# Substitutions in a nanobody against McbR

The target is the HTH-type transcriptional regulator McbR from Eubacteriales: MVLNTALNASAEKSKKQLVYDYLKEQIITNELPPGTLLVERQLCTMLDASRTPIREAIQQLVSENLVTSIPTKGCFVSEVRYEDIAQLYDVREYLEKLAGKLCSQNILPAQLQNLRELAITMTQKLQEGDLDTFYETDTEFHLNLIRYSRNTFLIGSYESLYPQILRITYLIHSVPSGLSEADCYHLKIVDALEHHDPQDAEYQIGEHIRICKANYLKLFAPNLY

The starting nanobody is: QGQLVESGGGLVQPGGSLRLSCADAGDAFILSEMAWYRQAPGKERELVARINFLGIPKYADFVKGRFTISRDNAKSTLYLQMNSLKPEDTAMYYCARTERISLFKKEYYWGQGTRVTVSA

This is the structural model for those sequences.
């Protein structure tokens, strides 16, 4: 029986890792919405796995705050709350500002060119109405900005927040609101990096994240979560 | 790769019921999101209902509790129970399997469709 051969790349993954990767994707993409009870028996059947890898995968998701364990009631996909979005974006803003300052001093020419190409692609895809590619490129732009800083503690901190950033981005990715205003800052960030101007990089990133945060908070109605 | 084959369509009077089936001969059914779409003459294809791998359904607003989507993973078969049918439900009904190719992108695999006609 050959089922969804993701090619031979999965030959070394444990069952726990396969279950974890699948559930994480389903949570981030809202296929498993906030508040969903994760029933171990059901997951064992659906994912063709014993209880041990299921439990271990769920525990890892709990440790990453994608799942909430409630004593005596079970494990639930974590809520996405207005206050959590606001707090997350406060931290995101300053992590990305730091990345911008470091990159303005130390970015390599090829890295700068990569960010410029991503920014141009984003504007093109937004004009074409291809929001899926726009957001895929947007997440790559911001992650690369962090990685190009080459500060391992900054990268680690951002990566610990990244599943929640993706989850929020996915929830809003089909709603075109304020996208042109926010998008124009991507090239401004790249220009600040090209000019080796850390104060301008910090400013442009700050304005970009502030606009994104404001737009996202407007979209989260109380009845949605 | 397997193909999606719909069945169960037909002619029915208003208020009647039909049960659509979609058999997936492929090997991707159990972990896939499955869905029913419909296309009325002169209109665009629209979602009717979808069901994720855990069996959690979502319905279009126009369904209003009249339809029930379900899946039988042992038979690799998707169902749509349609009750209280109305003339505006007249359409070609399509089974779909979605595959996620990246975080923001899905591909759709479609059956040939089964016709439902509700005579007014």
């Amino acid at each position: 029986m050959v089922l969804n051969t993701a090619l031979n790349a999965s030959a070394e993954k444990s069952k726990k890792q396969l279950v974890y990767d699948y559930l994480k994707e389903q949570i981030i993409t809202n296929e498993l919405p906030p508040g969903t009870l994760l029933v171990e028996r059901q997951l064992c059947t659906m994912l063709d796995a014993s209880r041990t890898p299921i439990r271990e995968a769920i525990q890892q998701l709990v440790s990453e705050n994608l799942v909430t364990s409630i004593p005596t009631k079970g494990c639930f996909v974590s809520e996405v709350r207005y206050e959590d979005i606001a707090q997350l974006y406060d931290v995101r803003e300053y992590l990305e500002k730091l990345a911008g300052k470091l990159c303005s001093q130390n970015i390599l020419p090829a890295q700068l060119q990569n960010l410029r190409e991503l920014a141009i692609t984003m504007t093109q895809k937004l004009q074409e109405g291809d929001l899926d590619t726009f957001y895929e490129t947007d997440t790559e732009f911001h992650l690369n900005l962090i990685r190009y800083s080459r500060n391992t503690f900054l990268i680690g901190s951002y990566e610990s927040l990244y599943p929640q950033i993706l989850r929020i981005t996915y929830l809003i990715h089909s709603v075109p609101s304020g996208l042109s205003e926010a998008d124009c800052y991507h090239l401004k960030i790249v220009d600040a990096l090209e000019h080796h101007d850390p104060q301008d990089a910090e400013y442009q990133i700050g304005e970009h994240i502030r606009i994104c945060k404001a737009n996202y908070l407007k979209l989260f109605a109380p009845n949605l979560y | 790769q397997g193909q999606l084959v719909e069945s169960g369509g037909g002619l029915v009077q208003p208020g009647g019921s039909l049960r659509l089936s979609c058999a997936d001969a492929g090997d991707a059914f159990i972990l896939s999101e499955m869905a029913w779409y419909r296309q009325a003459p002169g209109k665009e294809r629209e979602l009717v209902a979808r069901i994720n791998f855990l069996g959690i359904p979502k319905y279009a607003d126009f369904v209003k509790g009249r339809f029930t989507i379900s899946r039988d993973n042992a038979k690799s078969t998707l169902y749509l129970q349609m009750n209280s049918l109305k003339p505006e439900d007249t359409a070609m009904y399509y089974c779909a399997r979605t595959e996620r190719i990246s975080l923001f992108k899905k591909e759709y695999y479609w059956g040939q469709g089964t016709r439902v006609t509700v005579s007014a």

The site is mostly helical. The binder's CDR1 and CDR2 meet a patch around target Tyr22, Leu32 and Met46, while CDR3 reaches from target Glu25 and Glu31 to Tyr135 and Tyr170. All structures and binding effects here are computed rather than measured. Numbering is sequential along each chain, without an antibody scheme. Every substitution is made in the template, the best binder so far.

1. Q: Binder Phe53 touches target Tyr22, Gln26 and Leu32, and binder Leu103 touches target Ile28 and Leu166. What verdict would you give F53K with L103V? A: Unfavourable; predicted binding goes down. The mutant cannot be placed reliably, perhaps because lysine brings charge into a largely nonpolar patch.

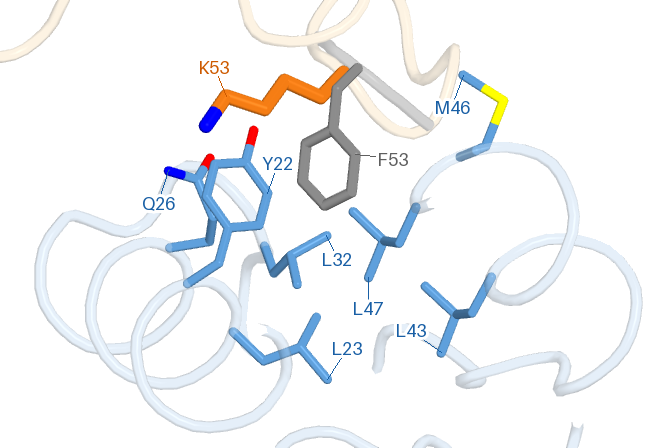
F53K is overlaid on the template's pose near target Tyr22, Gln26 and Leu32, with the old side chain gray, the new orange and the target's residues blue. The close-ups each come from a single predicted structure, whose polar contacts are dashed; the text goes by what most predictions agree on, which may be fewer bonds.

2. Q: Binder Asp27 grazes target Asn4, and binder Leu54 lies against target Leu32, Gln42 and Leu43. With D27M and L54R, would the complex be more or less stable? A: Less stable, by prediction. No dependable arrangement emerges; arginine may suit the target's leucines poorly.

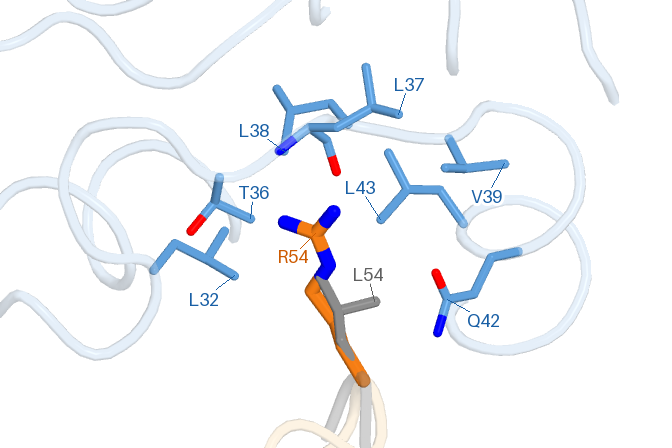
L54R is overlaid on the template's pose near target Leu32, Gln42 and Leu43.

3. Q: Binder Glu33 faces the like charge of target Glu31. How should E33K, with D27Y at the interface's edge, rank against the template? A: About level in predicted binding, so the template stays. Binder Tyr27 makes no lasting contact. Binder Lys33 gains a salt bridge to target Glu31 as binder Lys106 loses one, possibly an even trade.

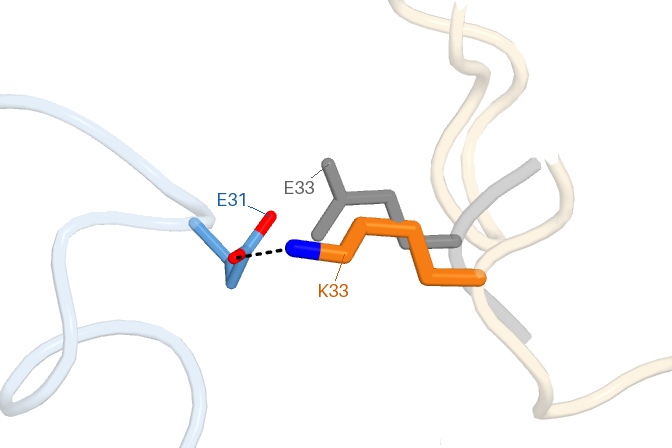
E33K appears beside target Glu31.

4. Q: Binder Arg100 forms salt bridges with target Glu25 and Glu31 and a hydrogen bond with target Tyr170. Would you expect R100F, with peripheral D27R, to loosen the hold? A: Yes, the modelled hold loosens. Placement becomes uncertain, plausibly because phenylalanine cannot supply those polar bonds.

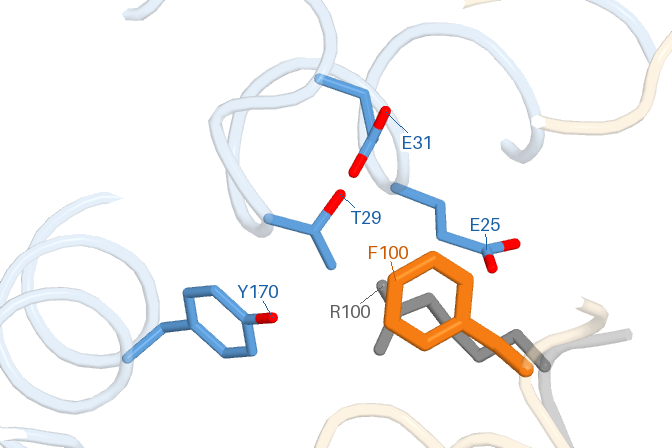
R100F appears among target Glu25, Thr29, Glu31 and Tyr170.

5. Q: Binder Ile30 touches target Met46, and binder Leu103 touches target Ile28 and Leu166. Is I30V with L103S a gain or a loss? A: Seemingly a wash in the prediction, and neither is kept. Binder Val30 still meets target Met46, while binder Ser103 only brushes its surroundings, suggesting that leucine is dispensable there.

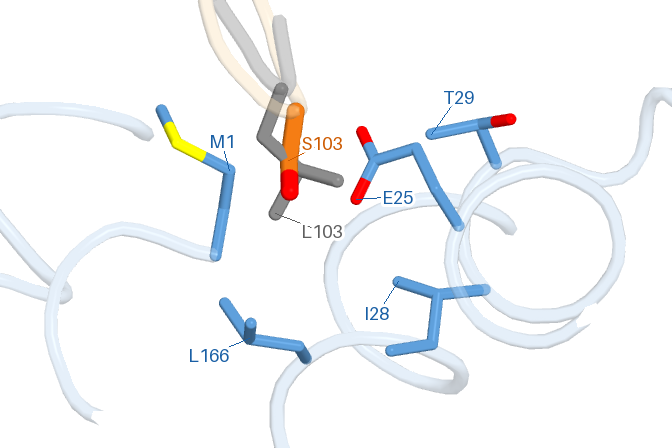
L103S appears near target Ile28, Thr29 and Leu166.

6. Q: Binder Asp27 skims target Asn4, and binder Glu99 has no regular target partner. Do D27L and E99D leave the target bound more firmly? A: No, less firmly, as computed. The binding geometry is unresolved, and the contacts do not explain the loss.

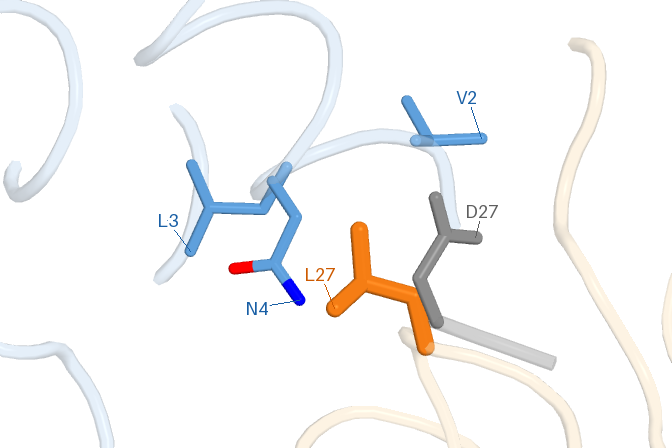
D27L appears near target Val2, Leu3 and Asn4.

7. Q: Binder Asn52 hydrogen-bonds to the backbone of target Glu31. What is your verdict on N52K, with D27M at the rim? A: Unfavourable; predicted binding drops. No convincing fit is found, and lysine may be too long to preserve that bond.

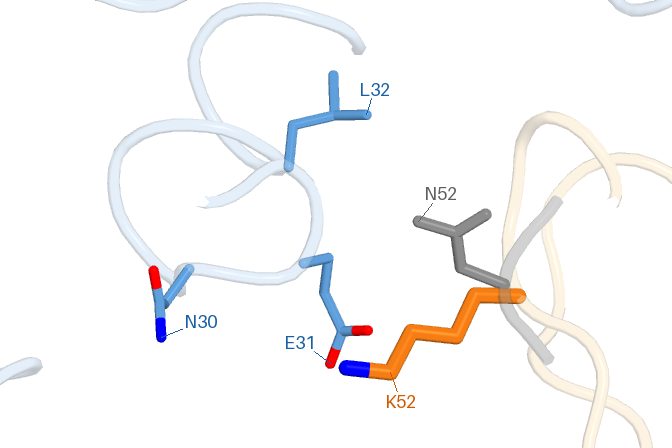
N52K appears near target Asn30, Glu31 and Leu32.

8. Q: Binder Glu33 sits near target Glu31, while binder Thr98 makes no lasting target contact. Would E33M and T98I make the complex more or less stable? A: More stable, by prediction, and this becomes the template. Binder Met33 rests against target Glu31, and binder Ile98 stays clear. Relief of charge repulsion may contribute, although binder Arg100 and Lys106 lose salt bridges to target Glu25 and Glu31, respectively.

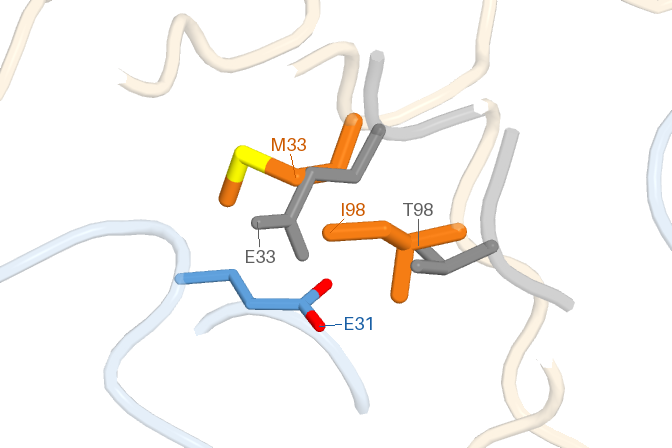
E33M and T98I are shown with target Glu31.

9. Q: Binder Phe53 now touches target Tyr22, Gln26, Leu32, Leu43 and Met46, and binder Leu54 meets target Leu32 and Gln42. Where should F53W with L54Q rank? A: Far below the template in predicted binding. The mutant has no trustworthy placement; tryptophan may crowd the patch, or glutamine may cover it poorly.

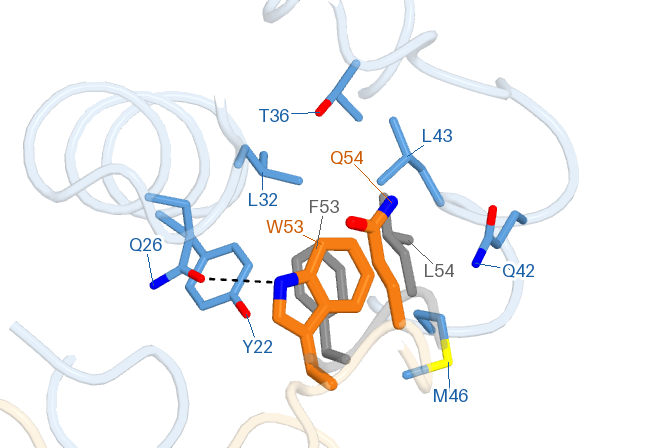
F53W and L54Q appear near target Tyr22, Leu32 and Gln42.

10. Q: Binder Leu103 touches target Ile28 and Leu166, and binder Phe104 nestles among target residues including Tyr135, Tyr170 and His173. Would L103I with F104W loosen the hold? A: No, the modelled hold tightens, and both are kept. Binder Ile103 meets target Glu25, Ile28 and Thr29, while binder Trp104 retains the old ring's partners except target Asp132. A broader ring may fill this aromatic pocket better, though either substitution could be responsible.

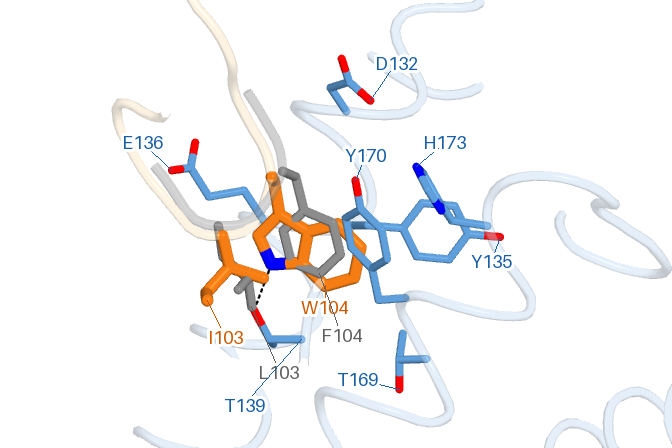
F104W and L103I are shown with target Tyr135, Tyr170 and His173.

11. Q: Binder Trp104 occupies that pocket, and binder Lys105 bonds to target Thr133 and Glu136. Is W104L with K105N a gain or a loss? A: Seemingly a large loss in predicted binding. The complex is poorly defined, perhaps because ring packing and a salt bridge are removed together.

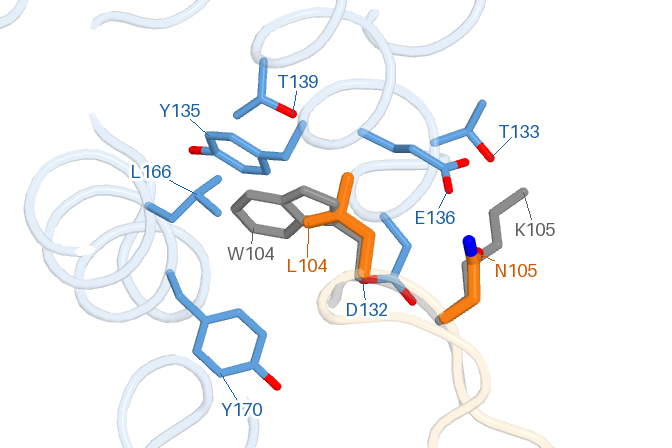
W104L and K105N are overlaid on the template's pose near target Thr133, Tyr135, Glu136 and Tyr170.

12. Q: Binder Asn52 and Arg100 both bond to target Glu31, and binder Leu54 touches target Leu32 and Gln42. Do N52I, L54Y and R100T hold the target more firmly? A: No, far less firmly, as computed. New contacts cannot be assigned, but removing both polar partners of that glutamate is a plausible cause.

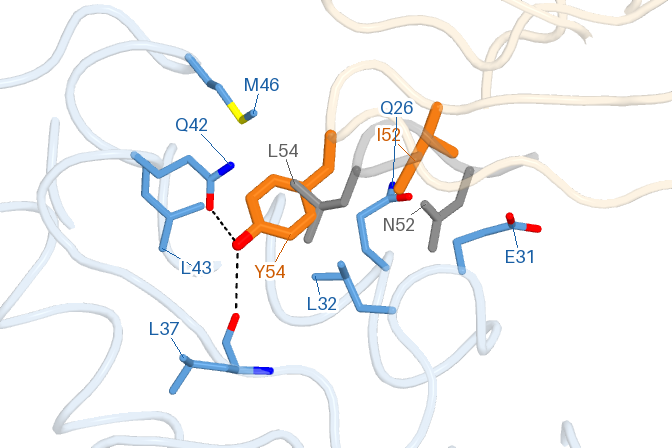
L54Y and N52I appear near target Glu31, Leu32 and Gln42.

13. Q: Binder Phe53 covers the patch at target Tyr22, and binder Trp104 the pocket at target Tyr170. How would you judge F53V with W104Y? A: Very unfavourable; predicted binding falls steeply. No reliable orientation emerges, and the smaller side chains may leave either site underfilled.

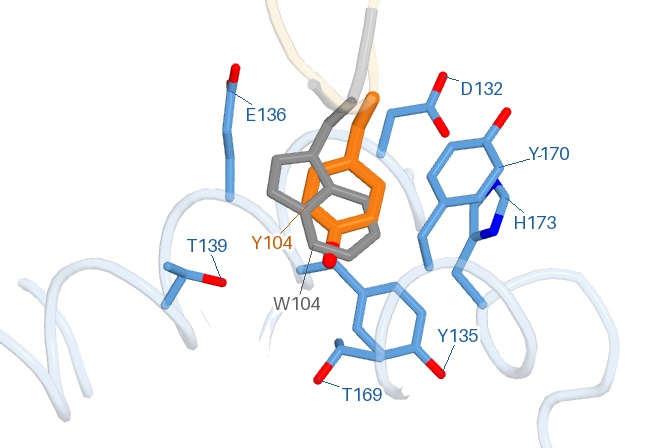
W104Y appears among target Tyr135, Tyr170 and His173.

14. Q: Binder Ile30 now only grazes target Met46, as binder Ser102 does target Glu136. Would I30L and S102G make the complex more or less stable? A: More stable, by prediction, giving a new template. Binder Leu30 settles against target Met46, and binder Gly102 brushes target Glu25. Binder Arg100 gains a hydrogen bond to target Thr29, while binder Lys105 loses one to target Thr133. Leucine's shape or glycine's flexibility may improve the fit.

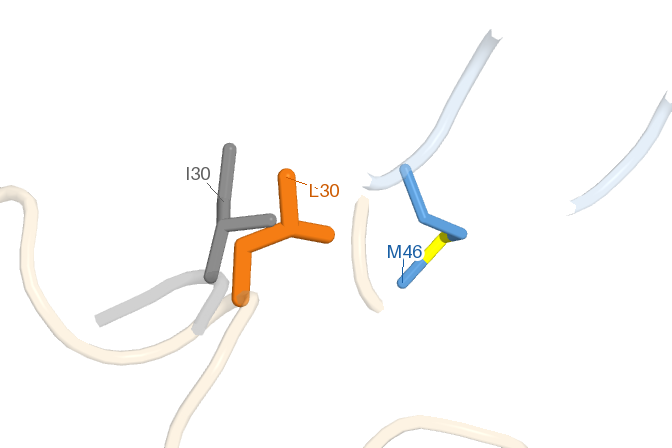
I30L appears beside target Met46.

15. Q: Binder Arg100 bonds to target Thr29, Glu31 and Tyr170, and binder Trp104 also touches that tyrosine. How should R100K with W104N rank? A: Far below the template in predicted binding, with no clear placement. Lysine keeps the charge but may miss arginine's hydrogen bonds, and asparagine offers no aromatic surface.

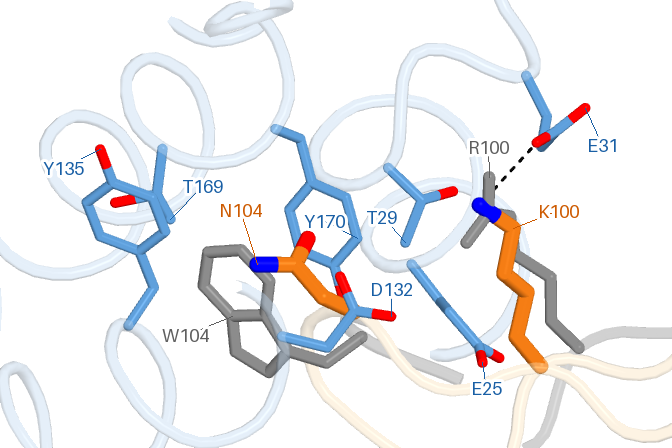
W104N and R100K appear near target Glu31, Tyr135 and Tyr170.

16. Q: Binder Asn52 bonds to the backbone of target Glu31, and binder Ile56 touches target Thr36. Would you expect N52E with I56V to loosen the hold? A: Yes, the modelled hold loosens greatly. Binder Glu52 presses against target Glu31 without that bond, and binder Val56 loses contact. Binder Leu30 also leaves target Met46, and binder Leu31 loses its hydrogen bond to target Tyr22. Repulsion and these losses probably outweigh new salt bridges from binder Arg50 and Arg100.

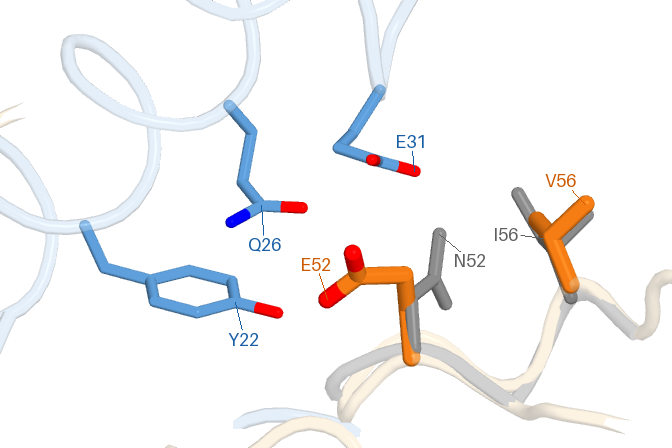
N52E and I56V are shown with target Tyr22, Gln26 and Glu31, the template overlaid on the mutant's pose.

17. Q: Binder Ala28, Lys58 and Ile101 have no consistent target contacts. Do A28G, K58D and I101L leave the target bound more firmly? A: Yes, more firmly, as computed, and all are kept. None of the new residues engages the target steadily, and binder Lys105 loses its salt bridge to target Glu136, so the contacts leave this gain unexplained.

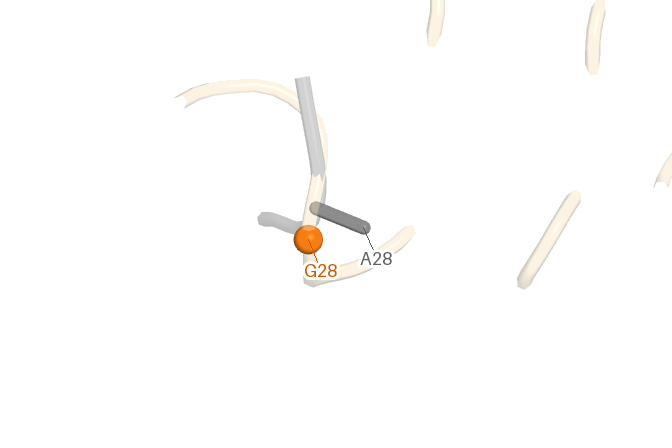
A28G is shown with no target residue close enough to draw.

The best design carries A28G, I30L, E33M, K58D, T98I, I101L, S102G, L103I and F104W, and is predicted to bind far better than the start: QGQLVESGGGLVQPGGSLRLSCADAGDGFLLSMMAWYRQAPGKERELVARINFLGIPDYADFVKGRFTISRDNAKSTLYLQMNSLKPEDTAMYYCARIERLGIWKKEYYWGQGTRVTVSA

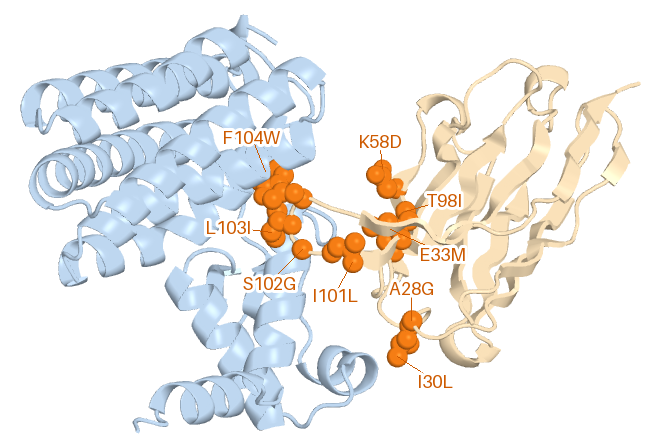
The final complex shows the target in pale blue and the binder in pale orange, with changed side chains as orange spheres.

What does this target want? The predictions favour two hydrophobic anchors. One is binder Phe53 and Leu54 on the patch around target Leu32, flanked by binder Leu30 and Leu31. The other is a large aromatic residue, binder Trp104, among target Tyr135, Tyr170 and His173. Around target Glu31, they favour binder Asn52 for its hydrogen bond, Arg100 for its salt bridge and neighbouring bonds, and an uncharged Met33. Binder position 103 appears more tolerant, and glycine suits position 102, where its backbone ends up hydrogen-bonded to target Glu25.

The predictions disfavour mutants that put charge at binder positions 53 or 54, resize Phe53, shrink Trp104, replace Asn52 or Arg100, or bring an acid beside target Glu31. Because the substitutions all come in groups, each preference remains an inference.